Student: The target is the bacterial killer suppression protein HigA, or possibly one domain of it: MDISFKNNRIEKICNNEKVMSKHLDKQNAKKLKQRLFELRAASSLDKISHLPPPRLHELDQDRNGQFAVDLKHPFRLIFEPDHDPVPRKSDGGIDRTLISAIKIIEVGVDYHGK

The starting design is a 74-residue minibinder: SRVARLARLAYSLYRRGLEEKGASIQFRIVFASNRAAREALRALREAGISEDDILEFYTVYGRYLAEEYERKYE

Predicted structure:
Amino acid sequence: MDISFKNNRIEKICNNEKVMSKHLDKQNAKKLKQRLFELRAASSLDKISHLPPPRLHELDQDRNGQFAVDLKHPFRLIFEPDHDPVPRKSDGGIDRTLISAIKIIEVGVDYHGK
Amino acid sequence: SRVARLARLAYSLYRRGLEEKGASIQFRIVFASNRAAREALRALREAGISEDDILEFYTVYGRYLAEEYERKYE
């Protein structure tokens, strides 16, 4: 999938190893590189497993329409579909088979239940 | 194209058990741009490689990429 970034800071954390090493501990940085490579390789979002290791899931409430994959527990990579409009199924849910571009929103955040 | 040839070379090395050598090639392709990454994936599909095999291939190389980072920033 195509990967874009919310802002220049997020892009540098993801793409510049010196910035990455200052912002993330080694294990989170290692997992970030692995997740970005996997996300890049997938033709659509439905190809990413809801099971470990990535454990893809859709977020709710204040992050409705955003998605997370795991880094080093409890930290996550948060992104959203980069489509306008966002593709939806007839039931109103996001159609992951039609998501071919994503935007990275946050890197290495602790997402706790809400 | 050069991206297409390099993508197929990296996959051939993966199939021959030379994953570390292939990982170095594929890292430069995938993180060069969205366009280079799409071209690489297209080349693998046109070579008849299944989506599942492509994802497995990139998962393996993602691990080698992570190990390279770990060695560099020990």

Where does it sit?

Tutor: On a mostly helical face, where the target's F37 and A41 offer nonpolar surface among charged residues such as E17, K30, K33, E38 and R40. A target strand adds D2 and I3. All structures and binding outcomes here are computed, not measured. Each round is compared with the parent sequence, the best design so far.

Student: Round 1 makes L65A and E74Q. Binder L65, in helix 4, rests on target F37, while the terminal E74 grazes target K26. What happens to binding?

Tutor: It probably improves, and both edits enter the parent sequence. A65 and Q74 keep those contacts, and binder A66 now meets target Q34. A smaller residue at 65 may let the helix settle closer, though neither edit is tested alone.

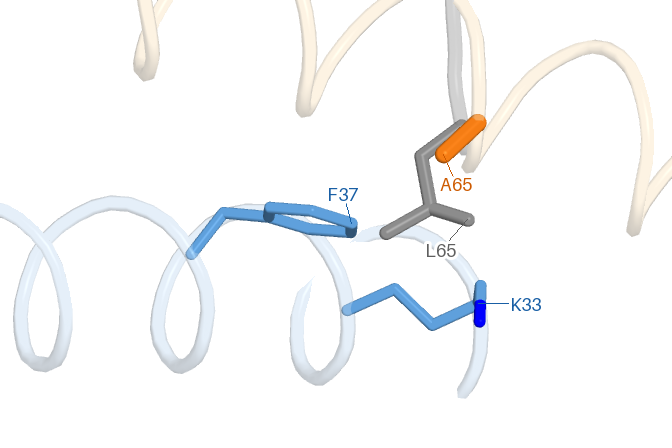
L65A beside target K33 and F37, with the old side chain gray, the new one orange and target residues blue. Dashes in these pictures mark polar contacts in a single prediction; the text follows the consensus of the predictions, so the two can differ.

Student: Round 2 makes F27I and F31E in helix 2. F27 has no stable contact, and F31 lies against target F37. Is this an improvement or a regression?

Tutor: A predicted regression, so neither is kept. I27 brushes target F37, and E31 forms a salt bridge with target K33. In this setting, the bridge may not repay the lost aromatic packing.

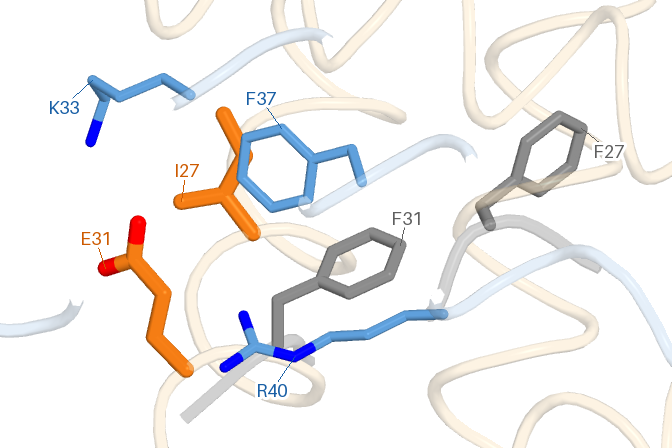
F31E and F27I with target K33, F37 and R40.

Student: Round 3 is Y58R, replacing a helix 4 tyrosine that covers target A41. Is it predicted to strengthen or weaken binding?

Tutor: To weaken it greatly, and the edit is dropped. No reliable binding arrangement emerges. A flat ring presumably suits this nonpolar spot better than a flexible, charged arginine.

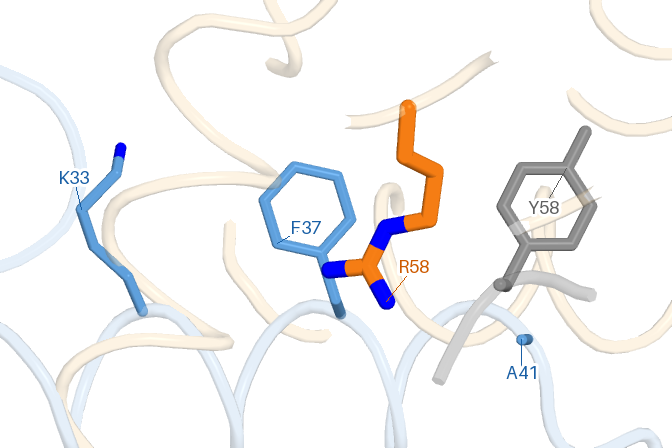
Y58R laid onto the parent sequence's pose, with target K33, F37 and A41.

Student: Round 4 tries F31E alone, again replacing the ring against target F37. How does binding respond?

Tutor: It probably deteriorates, so the parent sequence stands. E31 lies near the target's negative E17, and binder N34 loses its packing against target D2. Repulsion without a compensating salt bridge is a plausible cause.

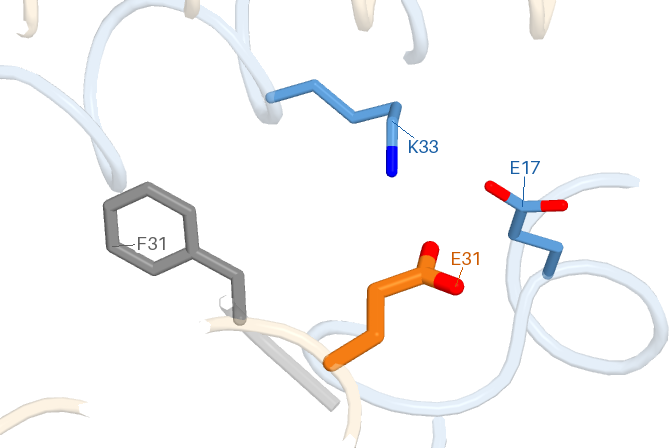
F31E near target E17 and K33, with the old binder laid onto the new pose.

Student: Round 5 pairs A66Y with Y73H. A66, in helix 4, touches target K30 and Q34, and Y73, in the end loop, touches target E17, K18 and S21. Improvement or regression?

Tutor: A regression in predicted binding, and both are set aside. Y66 reaches target K26, A29, K30 and K33, but H73 holds no lasting contact. The pose shifts, adding some contacts while binder Y69 loses target M20 and A29. Crowding at 66, lost packing at 73, or both could be responsible.

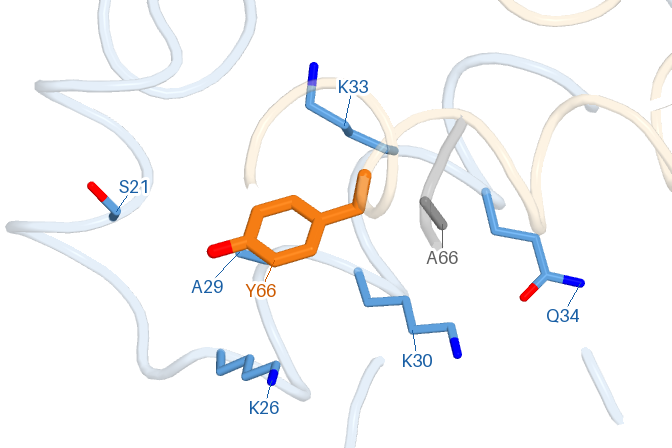
A66Y among target K26, A29, K30, K33 and Q34.

Student: Round 6 is T59E, where helix 4 leans on target E38. Should that strengthen or weaken binding?

Tutor: It is predicted to weaken it, so T59 stays. E59 puts a negative charge beside target E38, and repulsion seems likely. Binder A66 also loses target Q34, although the backbone of binder V30 gains a hydrogen bond to target R40.

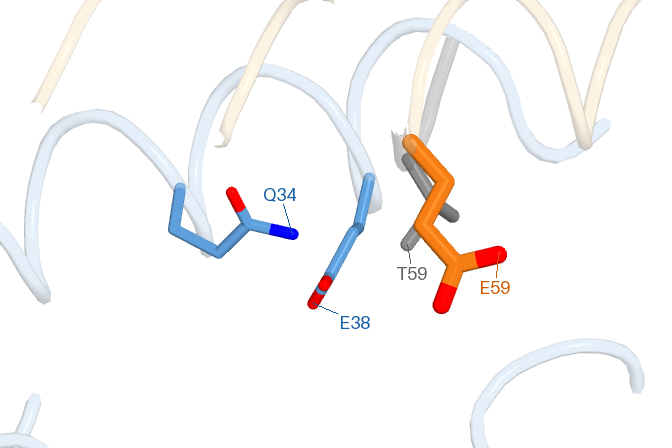
T59E with target Q34 and E38.

Student: In round 7, R38Y replaces a helix 3 arginine that forms a salt bridge with target D2. What happens to binding?

Tutor: It probably deteriorates sharply, and R38 is retained. The variant cannot be placed with confidence. Tyrosine has no positive charge to offer the aspartate, which may explain the loss.

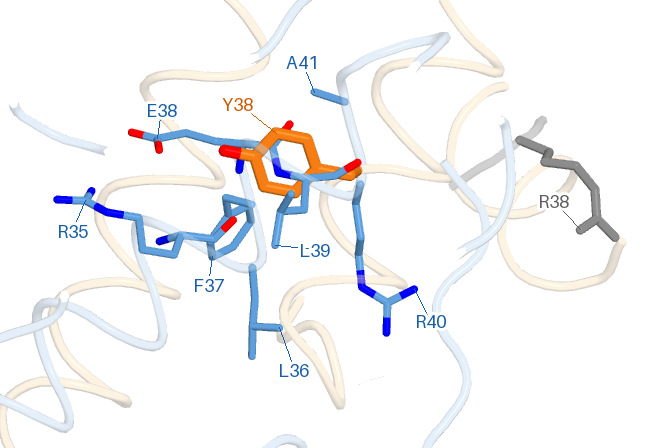
R38Y laid onto the parent sequence's pose, with target residues R35 through A41.

Student: Round 8 combines F27I and Y61V. F27 has no regular partner, and Y61, in helix 4, presses on target F37. Is this an improvement or a regression?

Tutor: A predicted improvement, and both edits carry forward. I27 makes no consistent contact, V61 still meets target F37, and binder Y58 now joins it there. Perhaps valine leaves room for that ring, but the credit belongs to the pair.

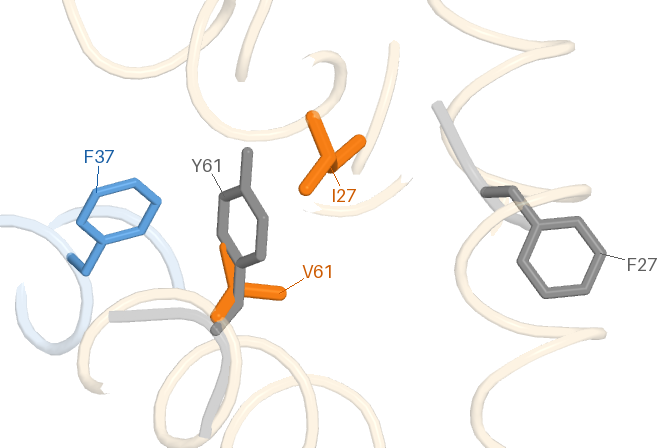
Y61V and F27I with target F37.

Student: Round 9 is N34H in helix 3. N34 touches target D2 and hydrogen-bonds to target R40 and the backbone of target I3. Is stronger or weaker binding expected?

Tutor: Much weaker binding is expected, so N34 remains. There is no trustworthy pose to inspect. Asparagine's compact amide can donate and accept hydrogen bonds at once, and a bulkier ring probably cannot match its geometry.

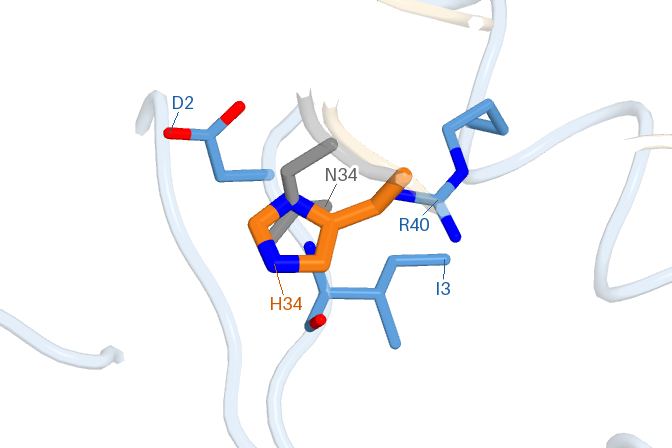
N34H laid onto the parent sequence's pose, with target D2, I3 and R40.

Student: Round 10 makes D52E, at a helix 4 position with no persistent target contact. What does that do to binding?

Tutor: Binding probably improves, and E52 joins the parent sequence. It has no steady partner either, and binder F31 stops resting on target F37. The contacts do not explain this gain.

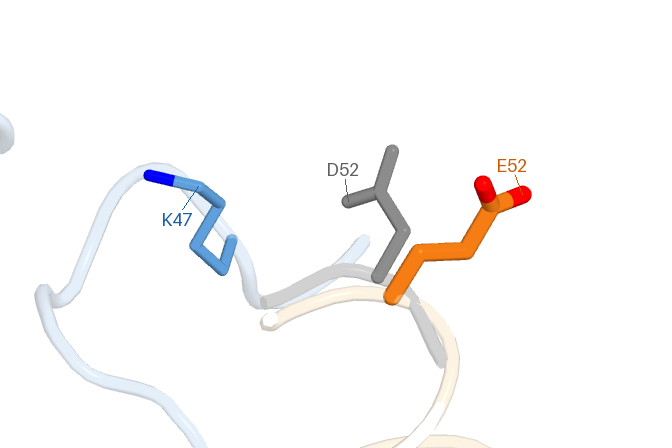
D52E with target K47.

Student: Round 11 makes A66D and E70D in helix 4. A66 sits against target K30 and Q34, while E70 touches target K26 and forms a salt bridge with target K30. Improvement or regression?

Tutor: A large predicted regression, with no dependable pose, and neither is kept. Aspartate is a poor helix former, may fit badly at 66, and may be too short for the bridge at 70. These effects cannot be separated here.

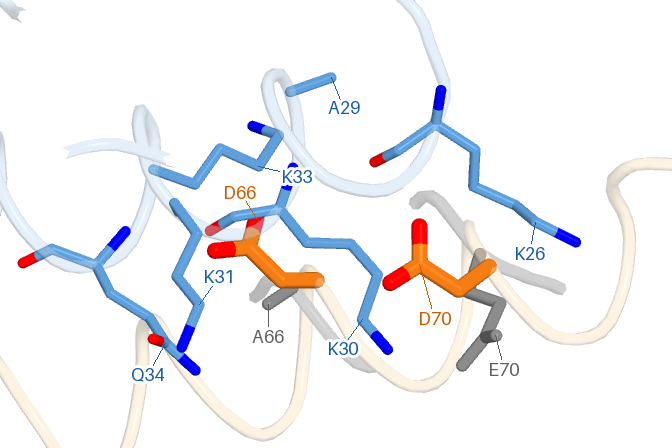
A66D and E70D laid onto the parent sequence's pose, with target K26, K30, K33 and Q34.

Student: Round 12 is I27E. In the parent sequence, this helix 2 residue now just skims target F37. Does the prediction strengthen or weaken?

Tutor: Predicted binding weakens greatly, so I27 stays. E27 comes close to target E17, and binder L41 loses target R40. Like charges probably repel here, so even a lightly engaged position can be costly.

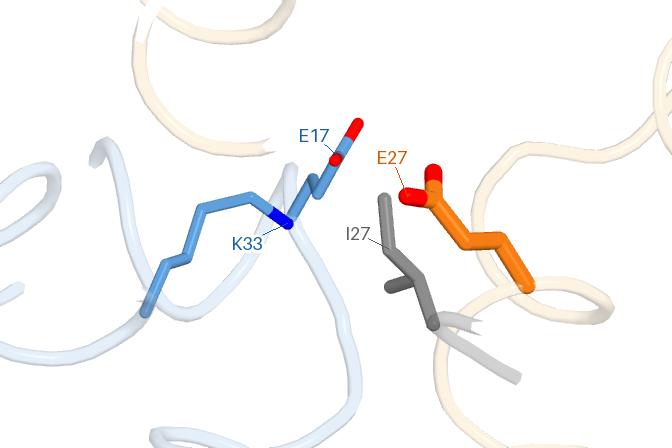
I27E near target E17 and K33, with the old binder laid onto the new pose.

Student: Round 13 brings V61E and Q74M. V61 lies against target F37, and Q74 only grazes target K26. What happens to binding?

Tutor: It probably deteriorates severely, and both edits are discarded. The binder's placement is too uncertain to read contacts. Putting a charge against the target's F37 ring is the likelier cause, though Q74M may contribute.

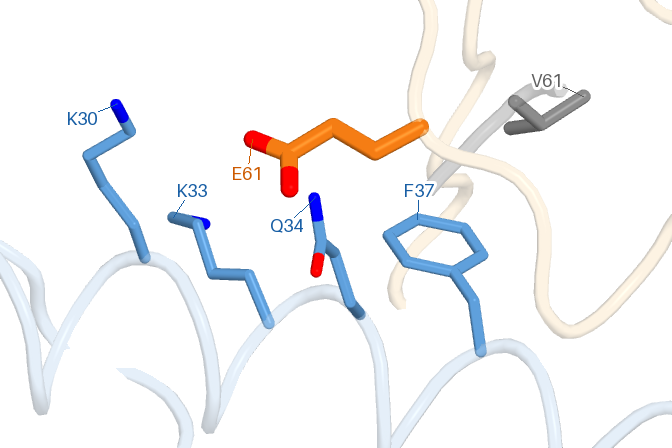
V61E laid onto the parent sequence's pose, with target K30, K33, Q34 and F37.

Student: Round 14 makes L41A and K72D. Binder L41, in helix 3, contacts target R40 and A41, and K72, in helix 4, forms a salt bridge with target E17. Is that an improvement or a regression?

Tutor: A large regression in modelled binding, so the parent sequence is unchanged. The new alanine reaches only target A41, and D72 sits near target E17. Reduced packing and an attraction turned into repulsion could both matter.

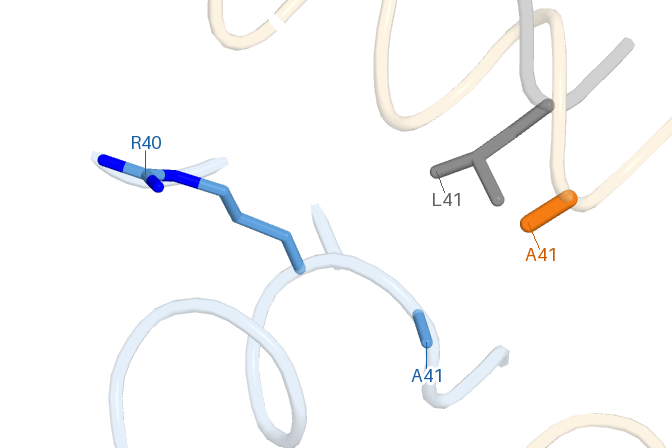
Binder edit L41A with target R40 and A41.

Student: Round 15 applies F31E to the current parent sequence, where F31 only brushes target N15, E17 and K33. Is it predicted to strengthen or weaken binding?

Tutor: To strengthen it, and the edit is kept. E31 is near target E17, but it both bridges to target K33 and lies against target F37. Unlike in rounds 2 and 4, the phenylalanine has already lost its packing on that ring, so replacing it may cost less. An edit's value can depend on the surrounding sequence.

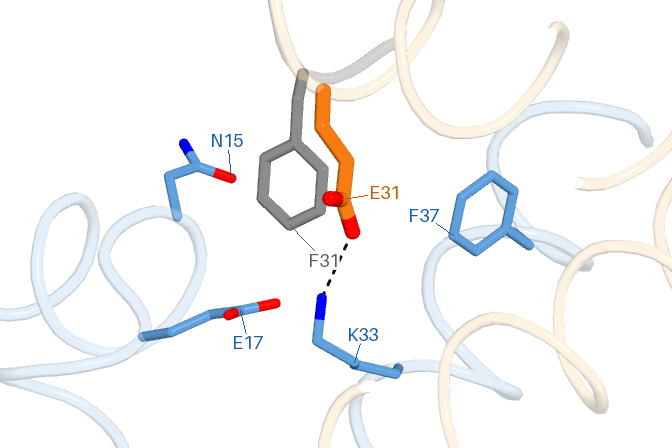
F31E with target N15, E17, K33 and F37.

Student: Round 16 makes K72Y and Q74W. K72 pairs with the charge of target E17, and Q74 lightly touches target K26. How does binding fare?

Tutor: It probably deteriorates a great deal, and neither edit is kept. W74 spreads over target S21, D25 and K26, but Y72 finds no stable partner, and binder Y73 loses target S21. The lost salt bridge is a suspect, as in round 14, though K72 is never edited alone.

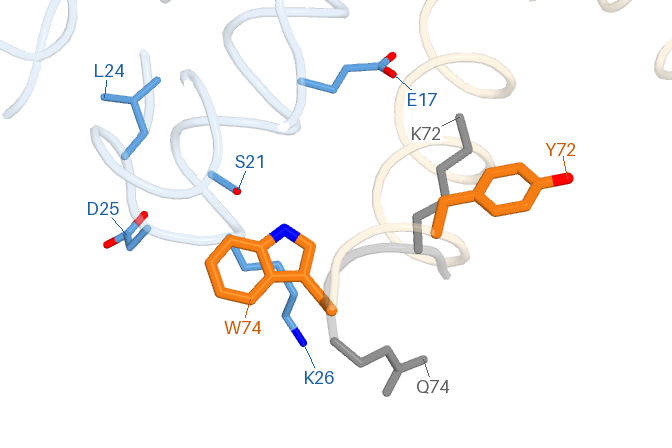
Q74W and K72Y with target E17, S21, D25 and K26.

Student: Which design is best overall?

Tutor: The one from round 15, carrying F27I, F31E, D52E, Y61V, L65A and E74Q. Its predicted binding is far better than the start's, and its interface is modelled with confidence.

Its sequence is: SRVARLARLAYSLYRRGLEEKGASIQIRIVEASNRAAREALRALREAGISEEDILEFYTVVGRYAAEEYERKYQ

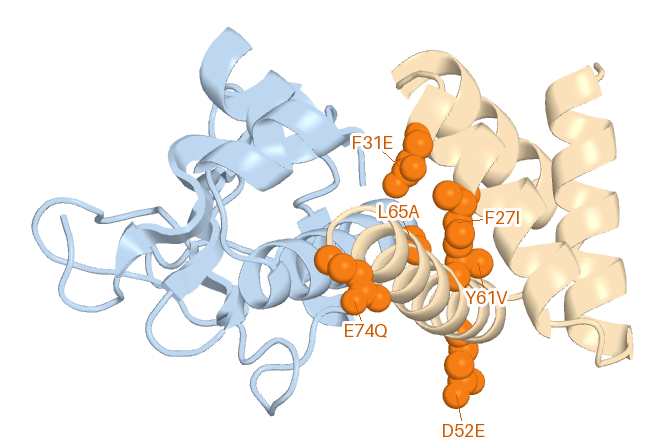
The whole final complex, with the target pale blue, the binder pale orange and side chains that differ from the start as orange spheres.

Student: What does this target want from a binder?

Tutor: The predictions favor nonpolar cover for target F37, supplied by binder I27, V30, V61 and A65, with an aromatic Y58 that also reaches target A41. The best design keeps a small A66, L41 against target R40 and A41, and the rings of Y69 and Y73 around target E17 and S21.

Around that core, they favor well-matched polar residues: binder N34 hydrogen-bonding to target R40, a positive R38 near target D2, and a positive K72 facing target E17. Binder glutamates 51 and 70 pair with target K47 and K30. Glutamate at 31 is favored only in the setting where it meets both target K33 and F37.

They disfavor charge at binder 58 and probably 61, histidine at 34, tyrosine at 38, and glutamate at 27 or 59, near the target's own E17 and E38. Bulk or aspartate at 66, shorter side chains at 41 and 70, and replacing K72 or Y73 also look risky, although that evidence comes only from paired edits.